Recognition of a CRM domain-containing protein by a nanobody

The surface covered by the nanobody on this CRM domain-containing protein, from the FCB group of bacteria, was largely acidic. It comprised one face of a helix and neighboring loops, one rich in aspartate and glutamate.

Target sequence: MSDLTSKQRAHLRGLAHPLKPTVHIGKEGVTDAAVDNLLETLAGSELVKVRVLEAAPQSAKATAHALAAKVADAVVIQVMGRNVTLYRPDPDEPEIRLPR

Starting nanobody: QVQLVETGGGSVQAGDSLTLSCAASERRVFKNIAGWYRQVPGKEREPVAALIIYRGSTNYADSVEGRFTISRDNAKNTMYLRMSSLKPEDTAVYYCAARVINRYGEILYYWGQGTQVTVSS

Numbering is sequential along each chain, not by antibody convention. At the start, the binder's CDR1 met the target's loop at D90 and E93 and reached the helix, where CDR2 and CDR3 met D36, L39 and E40. Structures and outcomes alike were computed rather than measured, each mutation's effect being inferred from the predicted interface. Every trial mutated the best binder so far, called the template, and was compared with it.

Trial 1. Y54I, in CDR2, was predicted to be strongly unfavorable for binding. The tyrosine had hydrogen-bonded to the target's D36 and lain against D36, L39 and E40. Isoleucine offers neither a hydroxyl nor a broad ring, which may explain why the variant could not be placed reliably on the target.

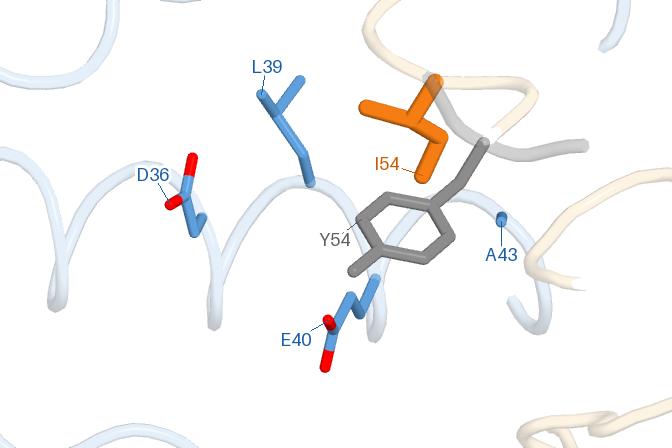
Y54I beside the target's D36, L39, E40 and A43, with the old side chain gray, the new one orange and target residues blue. Each close-up shows one of several predicted models, with close polar atoms joined by dashes; the description keeps to bonds found in a majority of the models.

Trial 2. The predicted effect of N32V in CDR1 and R103I in CDR3 was highly favorable. Valine gave up asparagine's hydrogen bond to the target's E40 backbone but rested against both E40 and A43, plausibly a better nonpolar fit to the helix. Position 103 only grazed the target before and after. The separate contributions were unresolved, and both mutations entered the template.

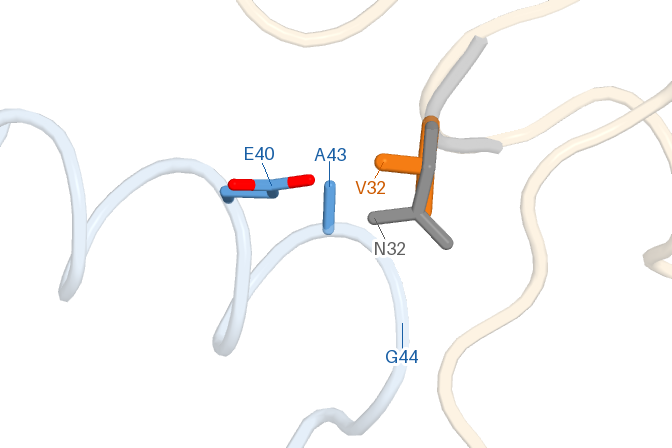
N32V beside the target's E40, A43 and G44.

Trial 3. Relative to the template, R55S in CDR2 seemed in the model to disfavor complex formation greatly. Arginine had formed a salt bridge with the target's D36, which short, neutral serine cannot reproduce. No dependable pose emerged, suggesting that this charge pair helped anchor the loop.

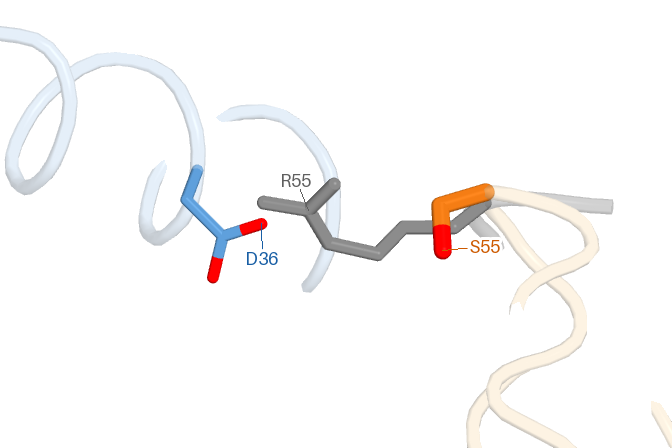
R55S beside the target's D36.

Trial 4. Predicted affinity after Y54L stood far below that of the template, and the binder's placement was uncertain. Leucine, like isoleucine, is hydrophobic but cannot hydrogen-bond to the target's D36. Nonpolar bulk alone was apparently insufficient on this part of the helix.

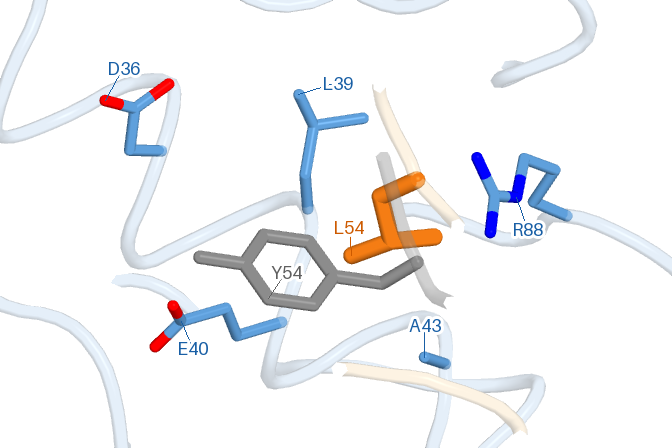
Y54L with the target's D36, L39, E40, A43 and R88.

Trial 5. The binder was changed by Y104R in CDR3, and predicted binding was enhanced. Both side chains merely brushed the target's T22, so direct contacts did not explain the gain. Elsewhere, the binder's I103 settled against the target's L19, and the backbone of its R28 gained a hydrogen bond to E93. Added positive charge may also have suited the acidic surface. R104 was carried forward.

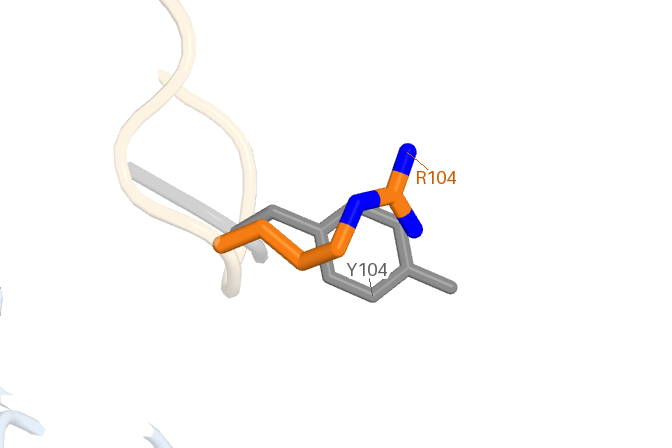
Y104R, with no target residue close enough to be drawn.

Trial 6. R28F in CDR1, together with Y54I, was predicted to be very unfavorable for binding. R28 had formed a salt bridge with the target's D90, hydrogen-bonded to the backbone of G44 and E93, and lain along E93 and E95. No credible complex was obtained, but Y54I had already had that effect alone, leaving phenylalanine's share unknown.

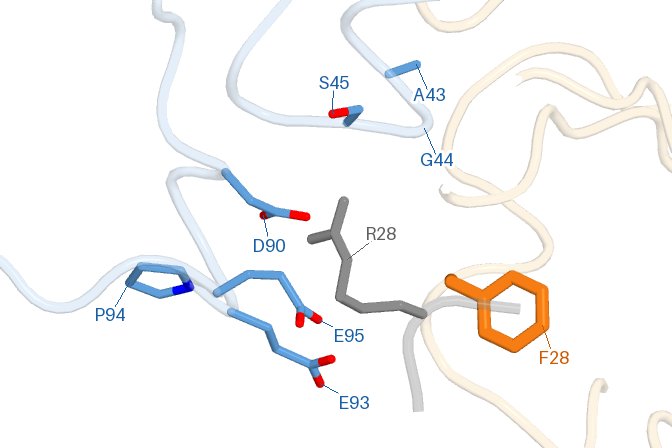
R28F among the target's G44, D90, E93 and E95.

Trial 7. The computed effect of I101L and I103T, both in CDR3, was unfavorable. Leucine preserved the contact of position 101 with the target's E40, whereas the smaller, more polar threonine only skimmed L19. Looser packing at either position could have been responsible.

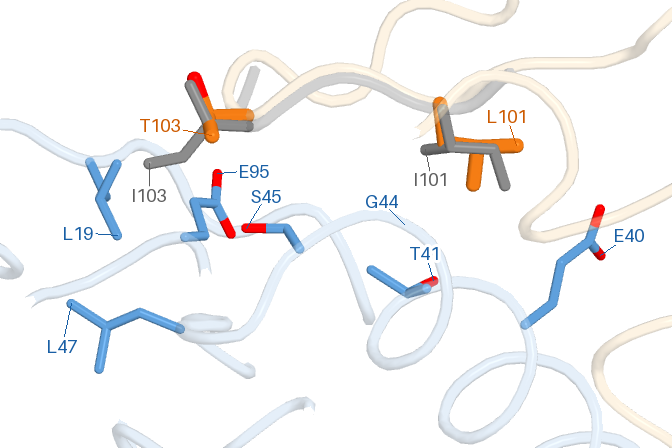
I101L and I103T with the target's L19, E40, S45 and E95.

Trial 8. R28V seemed, in the prediction, to disfavor complex formation sharply. Valine held no lasting contact with the target, and the binder's K31 also lost its salt bridge to E93. Arginine's reach and charge probably tied the end of the helix to the acidic loop and kept its own neighbor in position.

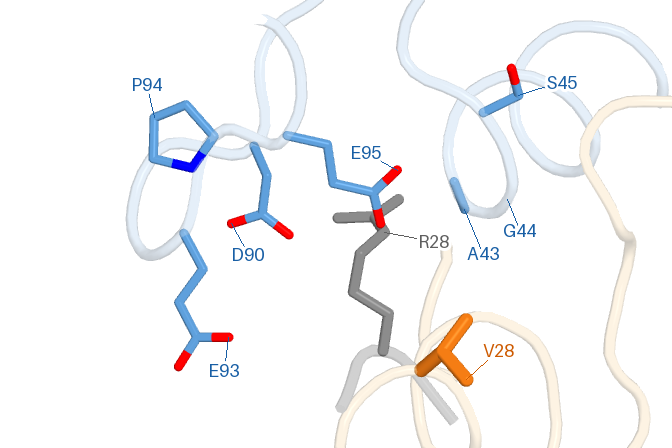
R28V among the target's G44, D90, E93 and E95.

Trial 9. Modelled affinity after R28P and I103K stood far below the template's, with no trustworthy pose. Proline lacks both arginine's charge and a backbone NH to donate, while lysine put a charge where isoleucine had met the target's nonpolar L19. Either could have contributed.

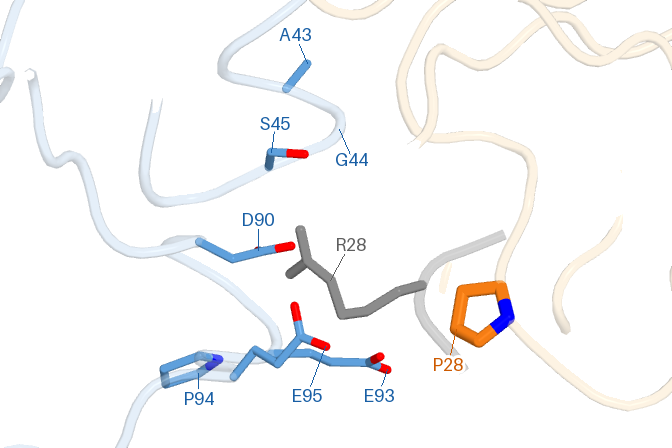
R28P among the target's G44, D90, E93 and E95.

Trial 10. The binder received R28T and, in CDR3, N102V; a large impairment of binding was predicted. Threonine only grazed the target's E95, and the contacts of the binder's K31 with E93 and I103 with L19 were lost. Position 102 stayed at the fringe near S45, making arginine's removal the likelier cause.

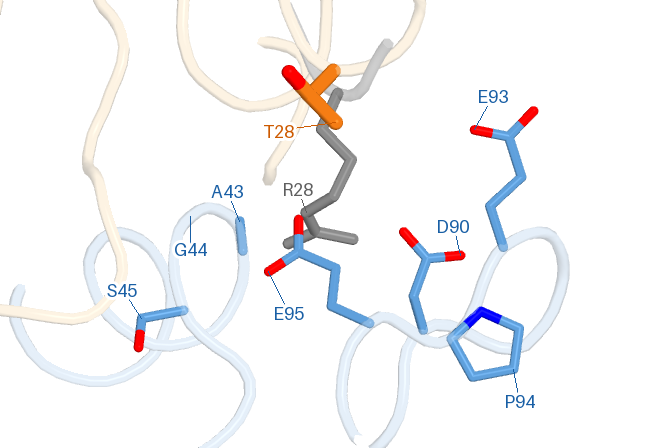
R28T among the target's G44, D90, E93 and E95.

Trial 11. R27K in CDR1, combined with Y54L, was expected to be strongly unfavorable for binding. R27 had formed a salt bridge with the target's E93, which lysine might in principle retain. The variant had no reliable pose, as with Y54L alone, so lysine's suitability remained open.

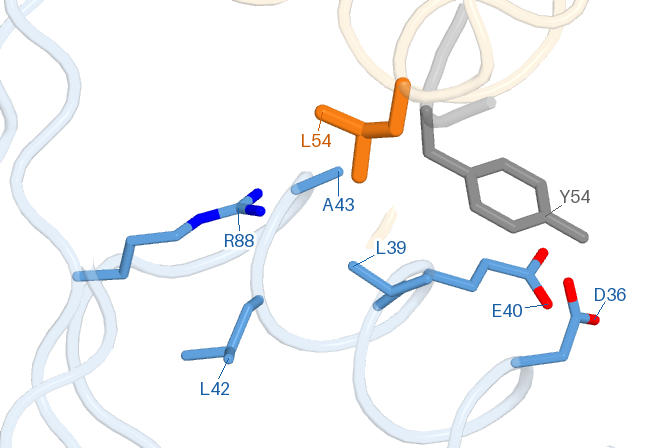
Y54L, laid onto the earlier design's pose, with the target's D36, L39, E40 and L42.

Trial 12. The predicted effect of I103L and R104T on binding was unfavorable. Leucine made only glancing contact with the target's L19, and threonine removed a positive charge while remaining marginal to T22. The binder's R28 exchanged its backbone hydrogen bond to E93 for a salt bridge with E95. Weaker packing and reduced charge were both plausible causes.

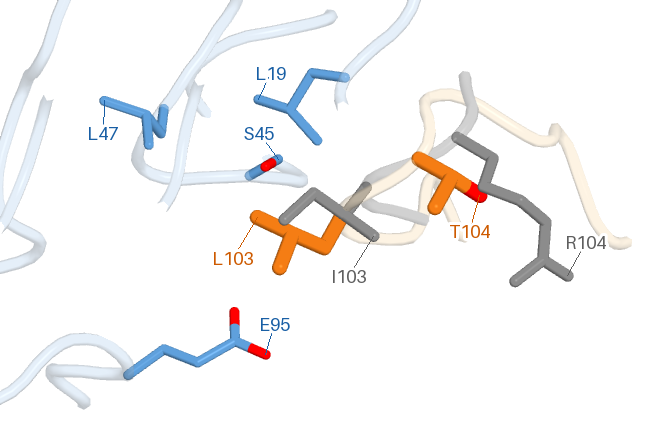
I103L and R104T with the target's L19, S45, L47 and E95.

Trial 13. I103Q seemed to leave modelled complex formation essentially unaffected. Glutamine traded packing against the target's L19 for hydrogen bonds to S45, E95 and the E46 backbone, and the binder's R28 made the same exchange as in trial 12. The new polar bonds may only have repaid the lost packing and the cost of shedding water. The template kept I103.

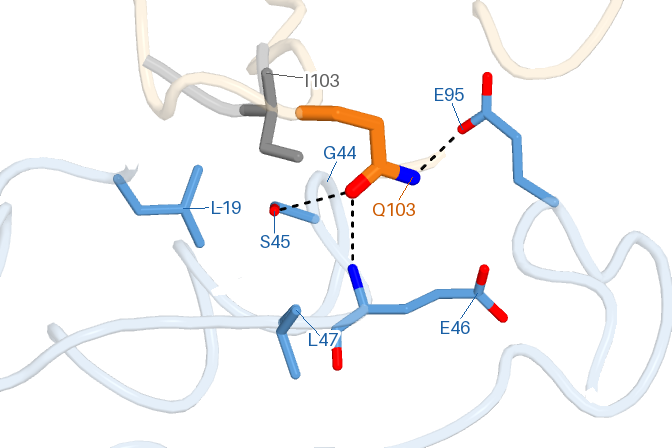
I103Q among the target's L19, S45, E46 and E95.

Trial 14. Predicted affinity after R55D and, in CDR3, R99V stood far below that of the template. The arginines had paired with the target's D36 and E40, respectively. Both salt bridges were removed, and aspartate would be expected to repel D36. No convincing pose remained, and valine's own effect could not be separated.

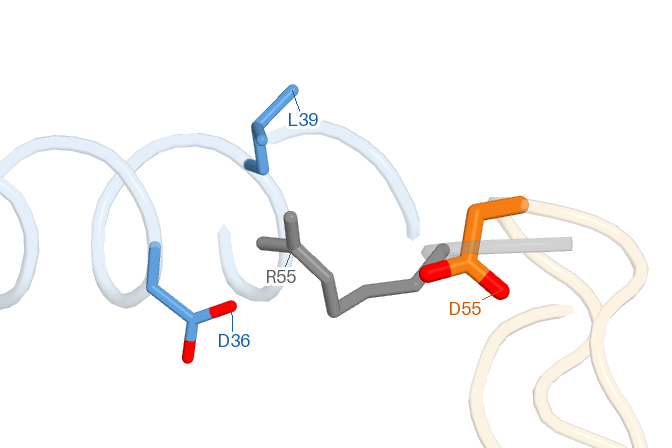
R55D, laid onto the earlier design's pose, with the target's D36 and L39.

Trial 15. The binder was changed by R28M, and predicted binding was severely impaired. Methionine lay against the target's E95 but made none of arginine's polar contacts, and the binder's K31 again lost its salt bridge with E93. Length without a charged, hydrogen-bonding tip appeared inadequate.

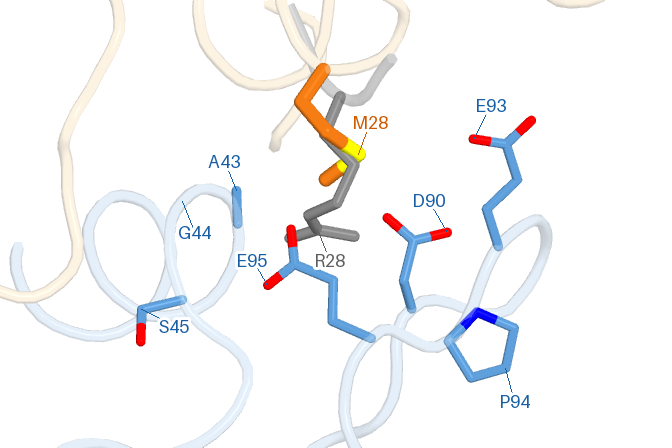
R28M among the target's G44, D90, E93 and E95.

Trial 16. Y54H with I103F was computed to be highly unfavorable for binding. Histidine still met the target's L39 and E40 but no longer bonded to D36, while phenylalanine rested on L19 and E95. A ring too short to reach D36 would fit the earlier results at position 54, although phenylalanine could not be excluded as a cause.

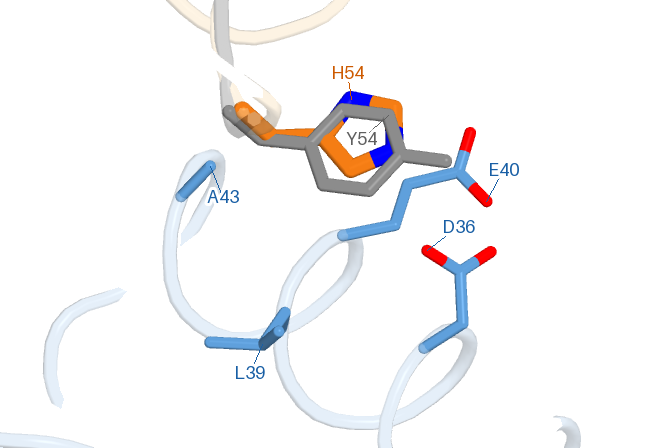
Y54H beside the target's D36, L39, E40 and A43.

Trial 17. The predicted effect of V32N and I103G was strongly unfavorable. The restored asparagine regained its hydrogen bond to the target's E40 backbone but lost the packing against A43, and glycine left no side chain for L19. This mirrored trial 2 and supported nonpolar contact, again without separating the positions.

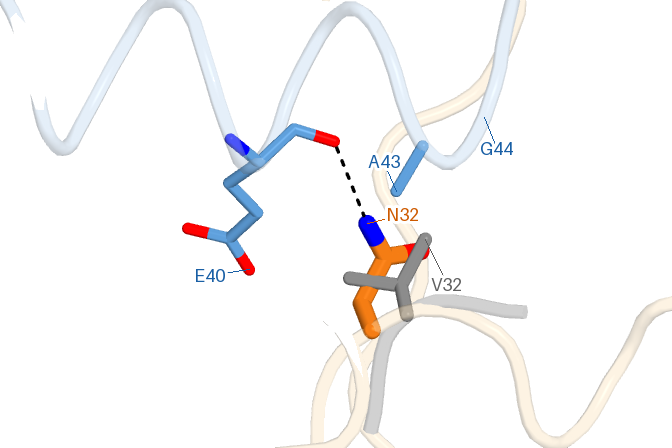
V32N beside the target's E40, A43 and G44.

Trial 18. R28Y and R99Y together seemed in the model to disfavor complex formation greatly. Y28 found no stable partner, and the binder's K31 lost its salt bridge to the target's E93. Y99 still lay against E40, with a hydrogen bond replacing the salt bridge. Neutral rings apparently served these acidic sites poorly, though neither mutation was tested alone.

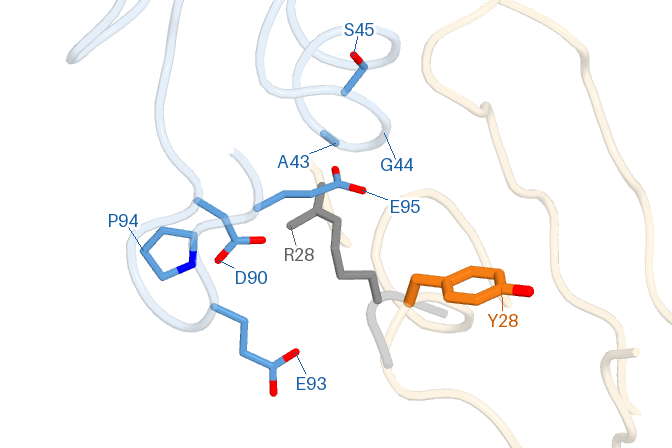
R28Y among the target's G44, D90, E93 and E95.

Trial 19. Computed affinity after R28A and I101V stood far below the template's. Both shortened side chains withdrew to marginal contact, alanine with the target's E93 and valine with E40 and G44, and the binder's K31 lost its salt bridge with E93. The loss resembled that from replacing R28 alone, so valine's share was unclear.

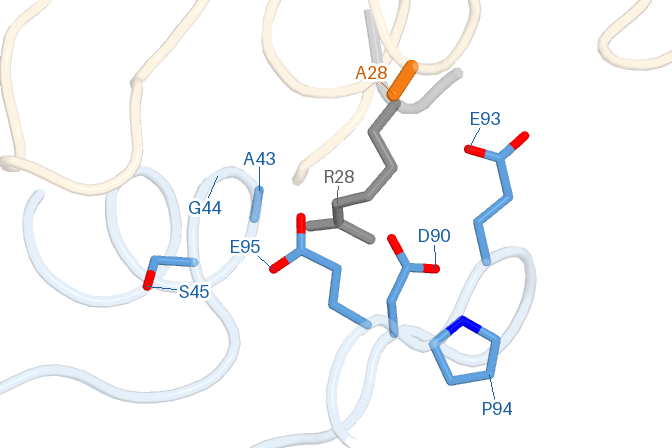
R28A among the target's G44, D90, E93 and E95.

The best design overall was that of trial 5, carrying N32V, R103I and Y104R. It was predicted to bind far better than the starting nanobody, with moderate confidence in the modelled interface.

Final nanobody: QVQLVETGGGSVQAGDSLTLSCAASERRVFKVIAGWYRQVPGKEREPVAALIIYRGSTNYADSVEGRFTISRDNAKNTMYLRMSSLKPEDTAVYYCAARVINIRGEILYYWGQGTQVTVSS

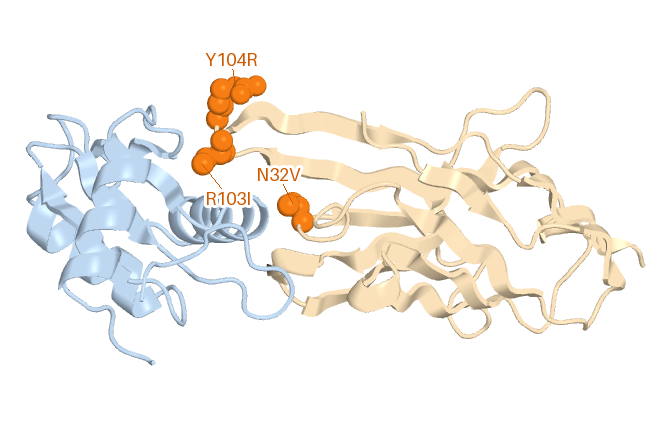
The whole final complex, with the target pale blue, the binder pale orange and side chains that differ from the start as orange spheres.

The predictions favored a binder that met this target's acidic groups with long, positive side chains: R28 at D90 and the nearby backbone, and R55 at D36. R27 and K31 on the acidic loop and R99 at E40 fitted the same pattern, though none was tested alone. On the helix, they favored tyrosine at 54 for both packing and hydrogen bonding, with nonpolar V32 and I101 supported only by paired changes. At the periphery, position 103 accepted isoleucine or glutamine, and arginine was preferred to tyrosine at 104. The changes to avoid were neutral replacements for R28, loss of the positive charge at 55, and side chains at 54 unable to hydrogen-bond to the target's D36.